Changing a nanobody's contact surface on an allophanate hydrolase domain

A phenylalanine on an exposed loop is the most distinctive feature of this site: a greasy aromatic ring beside a proline and a positively charged arginine. The target is the allophanate hydrolase C-terminal domain-containing protein from leotiomyceta, and the binder is a nanobody of 118 residues. Structures and the direction of every binding change alike come from computation; none has been confirmed by measurement.

Target sequence: MDPNSIDIAVVGAHLSGFPLNKDLTSRGAILLQTTSTSASYRLFVLSNSFPRKPGLCRALNHEDSGAIEVEIWRLPKSEVGSFIETVPSPLGIGTIELKDGTWVKGFICEPYAMQGATEITESGGWRAYTDSLDTPTI

Starting nanobody sequence: EVQLVESGGGLVQAGGSLRLSCAASGSYIFDYILRWYRQAPGKQRELVASIRYDGRAKYVDSVKGRFTISRDNAENTLYLQMNSLKPEDTAVYYCWDEGLPDEDDNYWGQGTQVTVSS

Modelled complex:
């Protein structure tokens, strides 16, 4: 583990090929891997979020849940402060369980934002969900 | 609040070309899906083309092969290249960001007029 870097899981607008990925790459972050959370997570489409972003949360024991695609990015510690300043409410940085049982820092969502939000857990992730919206209505 | 601003329209003879641009006010970053619509006098606004953040595009049949939608993500700008223009392409052209609330008509720009003379 590089002592001058932190690994962070991204789930939505910061994924490679998405609008906010530049907030990572402009700070010298590098993509380490694409993987998923453990099967204990839920994913929602946040309202009034520009660009649109998902909210990730860990499911309660009685809730249906799934594994959600994430990318793990290595970010220089010197850039963490400025990166965190770009993270808007209702998102925050927490700790996420990956499918291999390890835990990593990553984007999580405050519970108030999930009420009334569209749940997209079955899609398996933001990339798959946005691919499903690709077809224009004619 | 976000304001979409269309530009690049004008009067052109049939067979000619125009390039439309769309920008957003302030620091707004465009969503993963952007679209162009058009509205001819007395008609409903109709879809013309869509583009994803990764550049994959889709078109309605009436413009395929003639129009090209593109986006410059670094400049946060959407474009529509219109070639081989026909009088039936005459309309006000509007851009749209799929991430904006569609129930609020105030997010639509004023559009840019395209007039194709025979």

Residues are numbered sequentially along each chain. The phenylalanine is Phe50 of the target, followed by Pro51 and Arg52. Around this loop lie the target's Gly17, Phe18 and Pro19, a helical stretch with Thr130, Asp131, Leu133 and Asp134, and then Pro136 and Ile138. The site therefore mixes nonpolar patches with one positive and two negative side chains. Both chains have an arginine at position 52, so each mention says which is meant.

In the modelled starting complex, the binder's CDR1 covers the Phe50 loop and reaches the helix. Tyr28 rests against Phe50, Asp31 forms a salt bridge with the target's Arg52, and Ile33 meets Leu133. In CDR2, the binder's Arg52 pairs with Asp131, and Tyr53 covers Gly17, Phe18 and Pro19. Leu100 and Pro101 of CDR3 also lie on Phe50.

The first variant carries Y28M, in CDR1. Owing to Y28M, the complex is predicted to strengthen, and the change is carried forward. Tyr28 lies against the target's Phe50, whereas Met28 makes only light contact there, and the neighboring Ile29 now meets Pro51. Fewer contacts at the changed position do not explain the gain. A possible reason is that a side chain without a polar hydroxyl suits this nonpolar spot better.

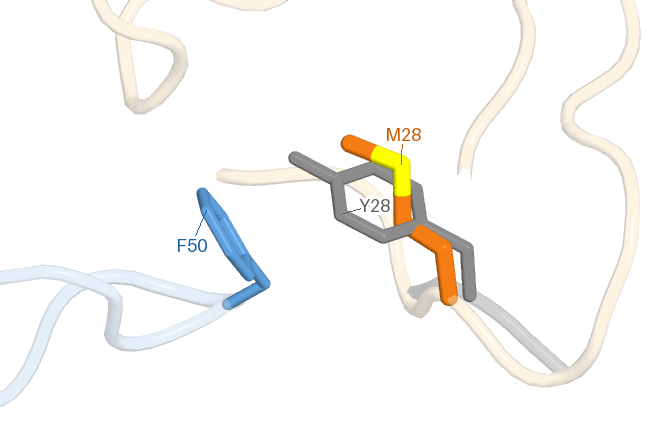
Close-up of Y28M, with the old side chain in gray, the new one in orange and the target's Phe50 in blue. Dashes in these pictures mark polar contacts in a single prediction; only those that persist from model to model count as bonds in the text.

The next variant changes CDR3 with G99Q. G99Q within the binding region of the binder is predicted to disfavor binding to the target, so the parent sequence stays as it was. Gly99 only grazes the target's Phe50 and Arg52. Gln99 lies firmly against both, and its side chain hydrogen-bonds to the backbone of Arg52. Lys58 also gains a hydrogen bond to the backbone of Asp134, but Asp31 loses its packing against the target's Arg52. Perhaps the larger side chain crowds Asp31, which would offset the added contacts.

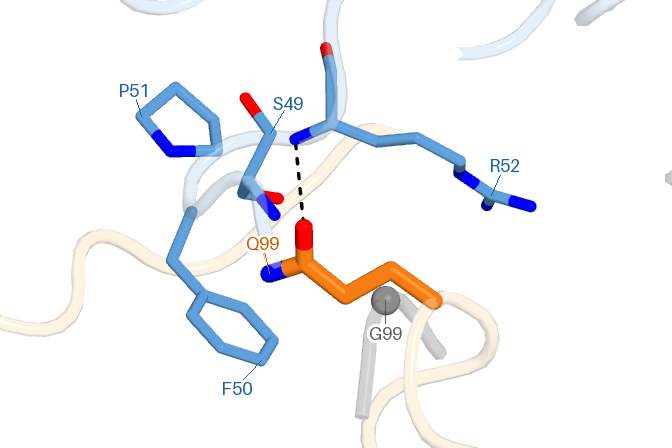
Close-up of G99Q beside the target's Ser49, Phe50, Pro51 and Arg52.

Two changes come together in the following variant: R35G in CDR1 and E98R in CDR3. According to the prediction, the R35G, E98R variant binds the target worse than the parent sequence, which is kept. Arg35 has slight contact with Leu133 and Thr135, and Gly35 has none that lasts. Glu98 lies against the target's Arg52; Arg98 hydrogen-bonds to that residue through its own backbone and to the backbone of Asp134 through its side chain. The binder shifts on the target, with Tyr37 reaching Ile138, Trp96 reaching Pro136, and Leu100 moving from Phe50 to Arg52. Placing a positive side chain near the target's arginine may be unfavorable, but the two changes cannot be separated.

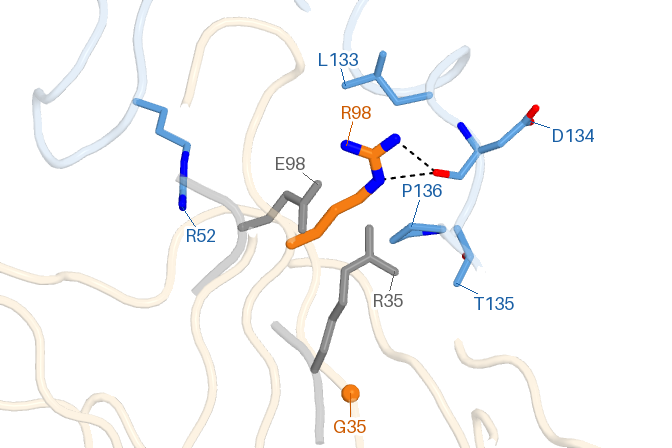
Close-up of R35G and E98R with the target's Arg52, Leu133, Asp134, Thr135 and Pro136.

Next come R35Y in CDR1 and Y53S in CDR2. Owing to R35Y and Y53S, the complex is predicted to stay about as strong as before, and neither change is carried forward. Tyr35 trades slight contact with Leu133 and Thr135 for an equally slight one with Pro136. Tyr53 covers Gly17, Phe18 and Pro19; Ser53 still touches the last two, and its side chain hydrogen-bonds to the backbone of Gly17. Ile29 also meets Leu20, and the backbone of Asn73 hydrogen-bonds to Lys22. These new contacts may make up for the smaller nonpolar surface at position 53.

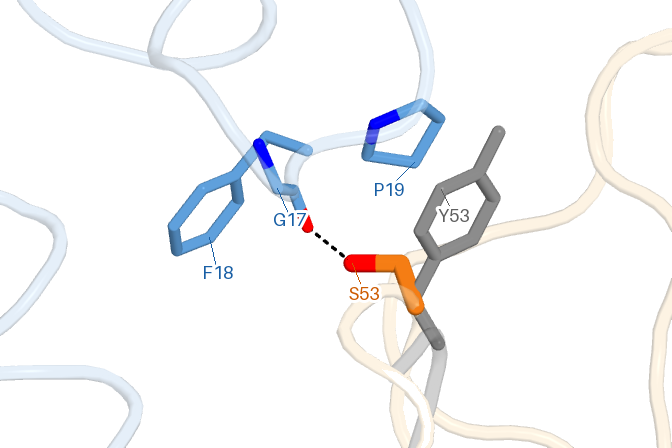
Close-up of Y53S with the target's Gly17, Phe18 and Pro19.

The variant after that carries R56Y, in CDR2. R56Y within the binding region of the binder is predicted to favor binding to the target, and it joins the parent sequence. Arg56 has no lasting contact in the current parent, though it pairs with Asp131 in the starting complex. Tyr56 lightly touches Asp134. Elsewhere, Val2 reaches Phe50, Asp31 reaches Pro51, and the side chain of Lys58 hydrogen-bonds to the backbone of Asp134, while the binder's Arg52 loses its salt bridge with Asp131. The contacts at position 56 are too slight to account for the gain by themselves.

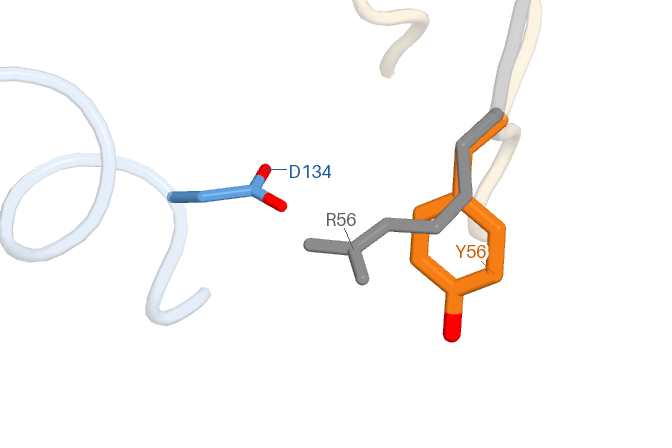
Close-up of R56Y with the target's Asp134.

D31Y now changes CDR1. According to the prediction, the D31Y variant binds the target far worse than the parent sequence, so Asp31 is retained. Asp31 touches Pro51 and the target's Arg52, forming a salt bridge with the arginine and a hydrogen bond to its backbone. With Tyr31, the model settles on no dependable arrangement. The likely reason is that tyrosine cannot supply the negative charge that pairs with the target's arginine.

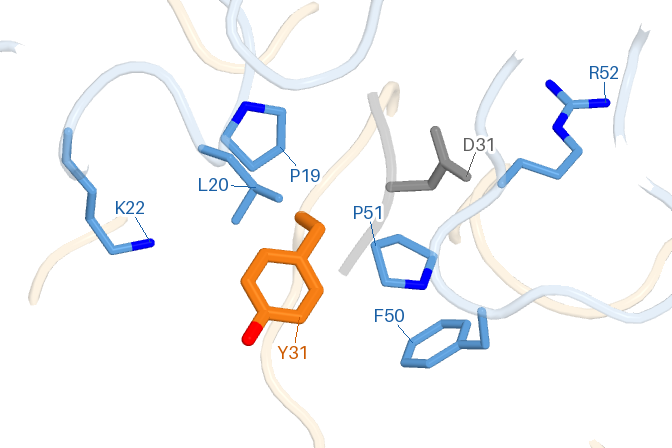
Close-up of D31Y with the target's Pro19, Leu20, Lys22, Phe50, Pro51 and Arg52.

The next variant pairs D31T with L100F, in CDR1 and CDR3. Owing to D31T and L100F, the complex is predicted to weaken greatly, and the parent sequence is unchanged. Thr31 keeps contact with Pro51 but loses every interaction with the target's Arg52. Phe100 stays against Phe50, as Leu100 does. New contacts from Tyr32 to Asp131, Lys58 to Asp134 and the backbone of Gly99 to that of Arg52 do not rescue the prediction, and Ile29 leaves Pro51. The missing charge at position 31 is a plausible cause, though L100F may contribute.

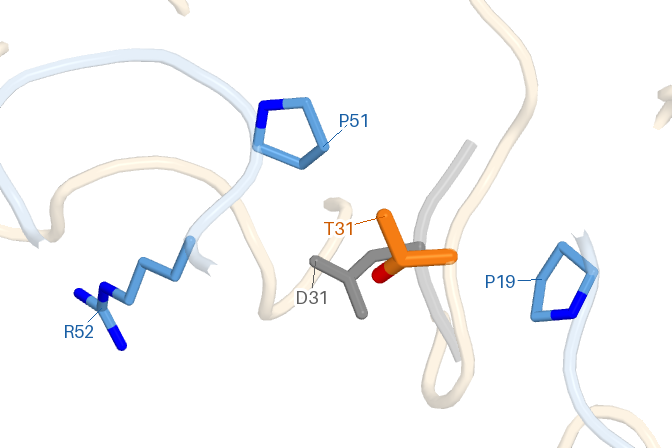
Close-up of D31T with the target's Pro19, Pro51 and Arg52.

I29Y and D31N both fall in CDR1. Together, I29Y and D31N are predicted to disfavor binding to the target strongly, and neither is kept. Ile29 rests on Pro51, and Asp31 holds the target's Arg52. Neither Tyr29 nor Asn31 is placed reliably in the modelled complex. Asparagine is close to aspartate in size but uncharged, which may matter here, although I29Y could share the blame.

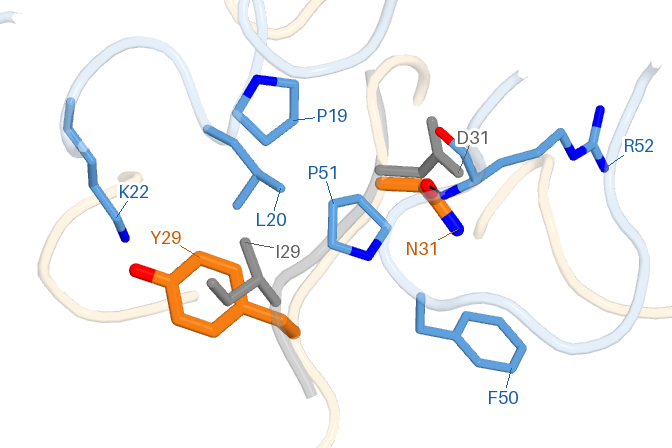
Close-up of I29Y and D31N with the target's Pro19, Leu20, Lys22, Phe50, Pro51 and Arg52.

Attention moves to CDR2 with R52G, a change to the binder's own Arg52. According to the prediction, the R52G variant binds the target far worse than the parent sequence, which stands. The binder's Arg52 lies against Asp134 and forms a salt bridge with it. Gly52 has no side chain to replace either interaction, and the modelled pose is no longer trustworthy. Loss of the positive charge is the simplest inference.

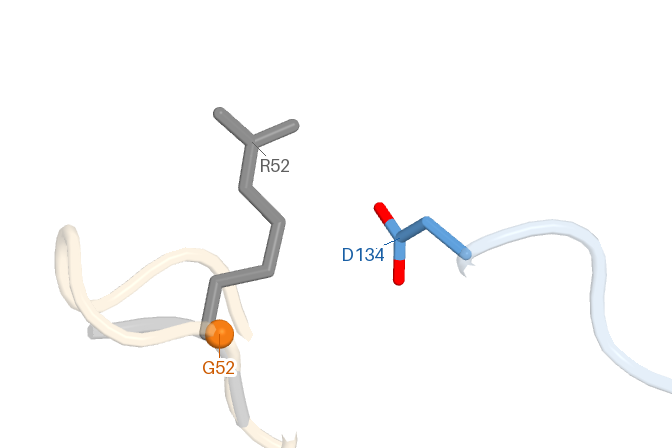
Close-up of R52G, laid onto the earlier design's pose, with the target's Asp134.

I29F in CDR1 is then combined with R52D in CDR2. Owing to I29F and R52D, the complex is predicted to weaken greatly, and the parent sequence stays in place. Ile29 touches Pro51, while the binder's Arg52 pairs with Asp134. No reliable placement emerges for Phe29 or Asp52. A negative side chain facing a negative part of the target would be expected to repel it, but the effect of I29F is not isolated.

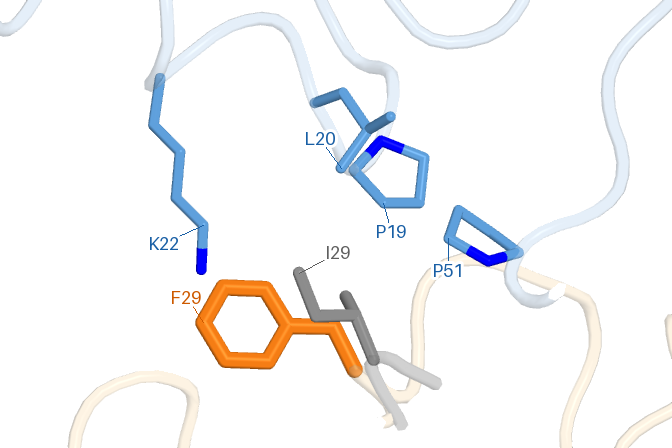
Close-up of I29F, laid onto the earlier design's pose, with the target's Pro19, Leu20, Lys22 and Pro51.

R52N places a smaller polar residue at the same CDR2 position. R52N within the binding region of the binder is predicted to disfavor binding to the target strongly, so the binder's Arg52 remains. Asn52 still touches Asp134 and hydrogen-bonds to it, but the salt bridge is gone. Val60 gains contact with Ile138 and Pro101 with Phe50, while Val2 loses Phe50. An uncharged hydrogen-bonding side chain apparently does not replace a positive one.

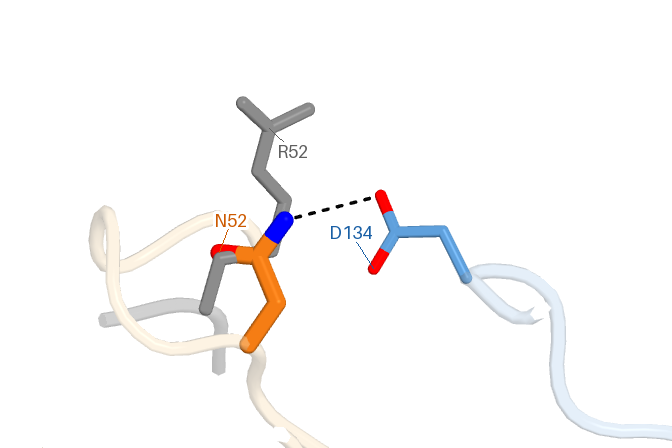
Close-up of R52N with the target's Asp134.

Two CDR1 changes, M28F and I33F, arrive together. According to the prediction, the M28F, I33F variant binds the target far better than the parent sequence, and both changes are carried forward. Phe28 lies on Phe50, as Met28 does. Ile33 touches Leu133 and Asp134, and Phe33 keeps both while adding Thr130. Pro101 gains Phe50 as Val2 loses it. The larger aromatic surface at position 33 may help, but this variant alone cannot divide the credit.

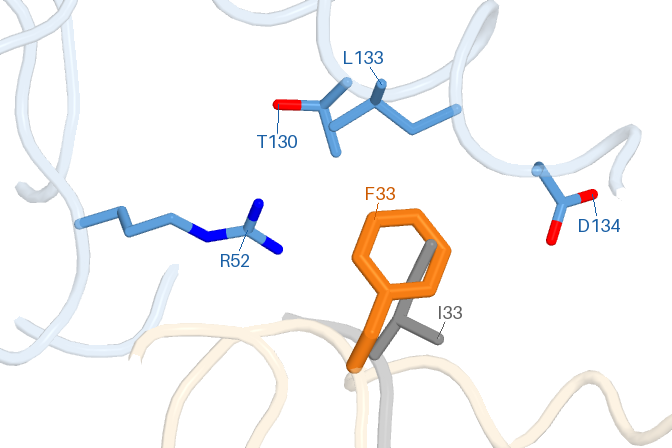
Close-up of I33F with the target's Arg52, Thr130, Leu133 and Asp134.

D31H returns to the CDR1 aspartate. Owing to D31H, the complex is predicted to weaken greatly, and the parent sequence keeps Asp31. The aspartate's salt bridge, hydrogen bond and packing all involve the target's Arg52. His31 has no dependable modelled position. Histidine brings no negative charge, which would again leave the target's arginine without its partner.

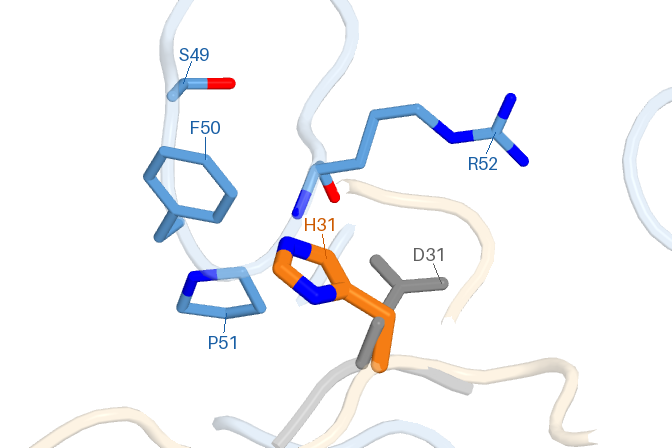
Close-up of D31H with the target's Ser49, Phe50, Pro51 and Arg52.

The next variant joins Y56F in CDR2 to L100G in CDR3. Together, Y56F and L100G are predicted to disfavor binding to the target strongly, and both are set aside. Tyr56 touches Asp134 lightly, and Phe56 has no lasting contact. Leu100 covers Phe50, whereas Gly100 only brushes the target's Arg52. Tyr107 moves onto Phe50, but Pro101 leaves it. Losing leucine's nonpolar side chain is a reasonable suspect, though the changes are not tested apart.

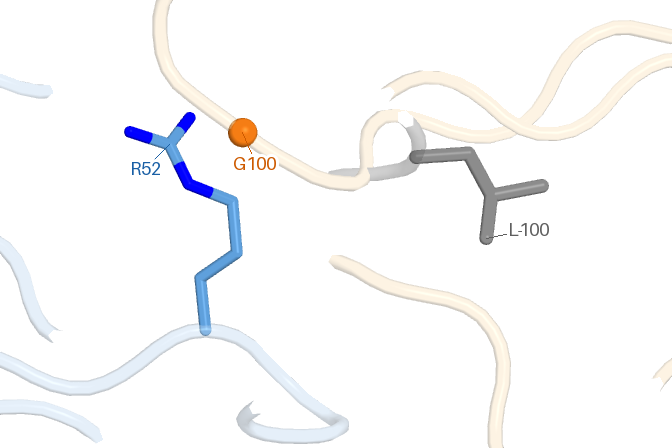
Close-up of L100G, with the old binder laid onto the new pose, and the target's Arg52.

F33I restores the earlier CDR1 residue while leaving Phe28 in place. According to the prediction, the F33I variant binds the target worse than the parent sequence, so Phe33 stays. Phe33 spans Thr130, Leu133 and Asp134; Ile33 keeps only Asp134. The salt bridge between Asp31 and the target's Arg52 also disappears. This isolates a predicted benefit of phenylalanine at position 33, probably because its side chain covers more of the surface.

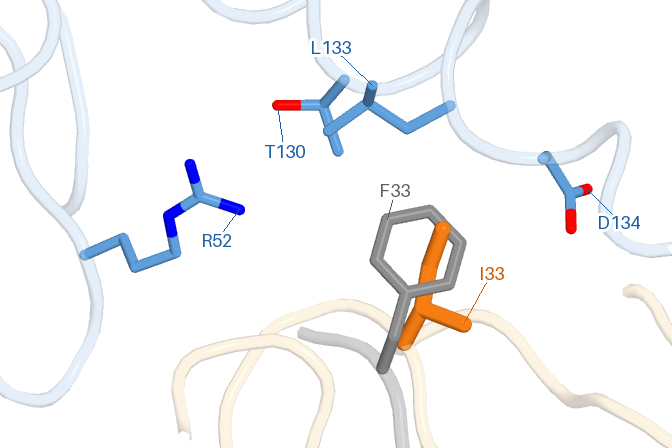
Close-up of F33I with the target's Arg52, Thr130, Leu133 and Asp134.

F33L is next, accompanied by G99S in CDR3. Owing to F33L and G99S, the complex is predicted to weaken, and the parent sequence is retained. Leu33 keeps Leu133 and Asp134 but loses Thr130. Ser99 lies against the target's Arg52 and hydrogen-bonds to it through its own backbone. New hydrogen bonds run from Tyr32 to Asp131, Arg35 to the backbone of Leu133, and Ser50 to Asp134. Against these, Asp31 loses its salt bridge and Pro101 loses Phe50. Leucine's smaller surface may contribute, but G99S clouds the reading.

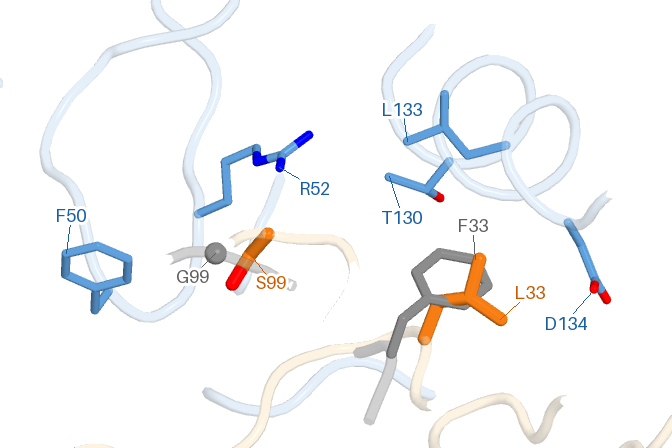
Close-up of F33L and G99S with the target's Phe50, Arg52, Thr130, Leu133 and Asp134.

P101I changes a CDR3 residue on the Phe50 side. P101I within the binding region of the binder is predicted to have a roughly neutral influence on binding to the target, and the parent sequence is kept. Pro101 rests on Phe50, while Ile101 has no steady contact with the target. Glu103 now meets Phe50, which may compensate.

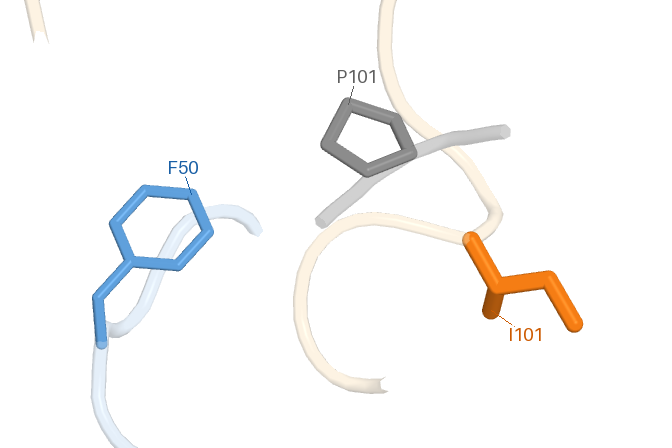
Close-up of P101I with the target's Phe50.

D31Q puts a longer, uncharged side chain in CDR1. According to the prediction, the D31Q variant binds the target far worse than the parent sequence, which again keeps Asp31. The aspartate's interactions with the target's Arg52 have no reliable replacement, as Gln31 cannot be placed with confidence. Glutamine is polar but carries no negative charge, the feature that most plausibly matters.

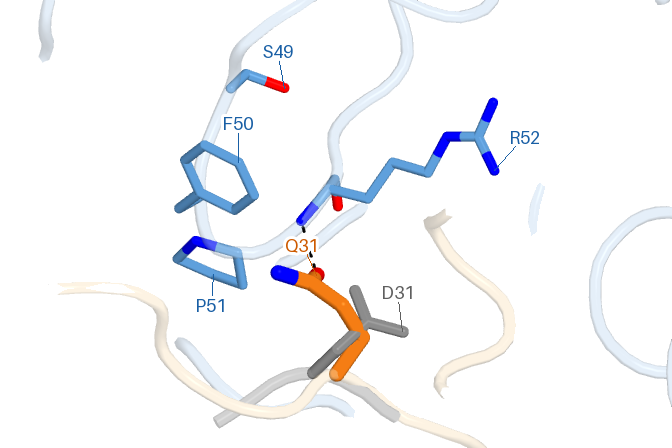
Close-up of D31Q with the target's Ser49, Phe50, Pro51 and Arg52.

The overall best design is the parent sequence that carries Phe28, Phe33 and Tyr56. Relative to the starting nanobody, its changes are Y28F, I33F and R56Y, and it is predicted to bind far better.

Final nanobody sequence: EVQLVESGGGLVQAGGSLRLSCAASGSFIFDYFLRWYRQAPGKQRELVASIRYDGYAKYVDSVKGRFTISRDNAENTLYLQMNSLKPEDTAVYYCWDEGLPDEDDNYWGQGTQVTVSS

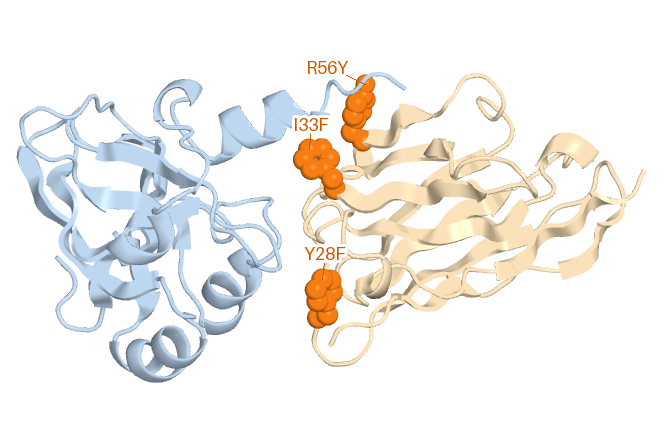
The whole final complex, with the target in pale blue, the binder in pale orange and the side chains that differ from the start as orange spheres.

For this target, the predictions favor a binder that answers both charges and covers the nonpolar surface between them. Position 31 calls for aspartate, opposite the target's Arg52. Tyrosine, histidine and glutamine are each predicted to be far worse there on their own, and threonine and asparagine fare as badly in paired variants. The binder's position 52 calls for arginine, facing Asp131 and Asp134. Glycine and asparagine each fail by a large margin in the predictions, as does aspartate alongside I29F. A hydrogen bond without the charge is not enough at this position.

Position 33 favors phenylalanine against Thr130, Leu133 and Asp134. Isoleucine is predicted to be worse by itself, and leucine is worse alongside G99S. Position 28 favors a nonpolar side chain near Phe50: methionine improves on tyrosine, while the further step to phenylalanine is tested only with I33F. Tyrosine is preferred to arginine at position 56, for reasons the contacts leave unclear.

In CDR3, glycine at position 99 is the safer choice, since glutamine adds contacts yet is predicted to weaken binding. Leucine at position 100 is worth keeping over Phe50, though its loss is tested only alongside Y56F. Position 101 appears more tolerant. What to avoid is trading away either charged partner, shrinking the side chain at position 33, or judging a change by the number of contacts it adds.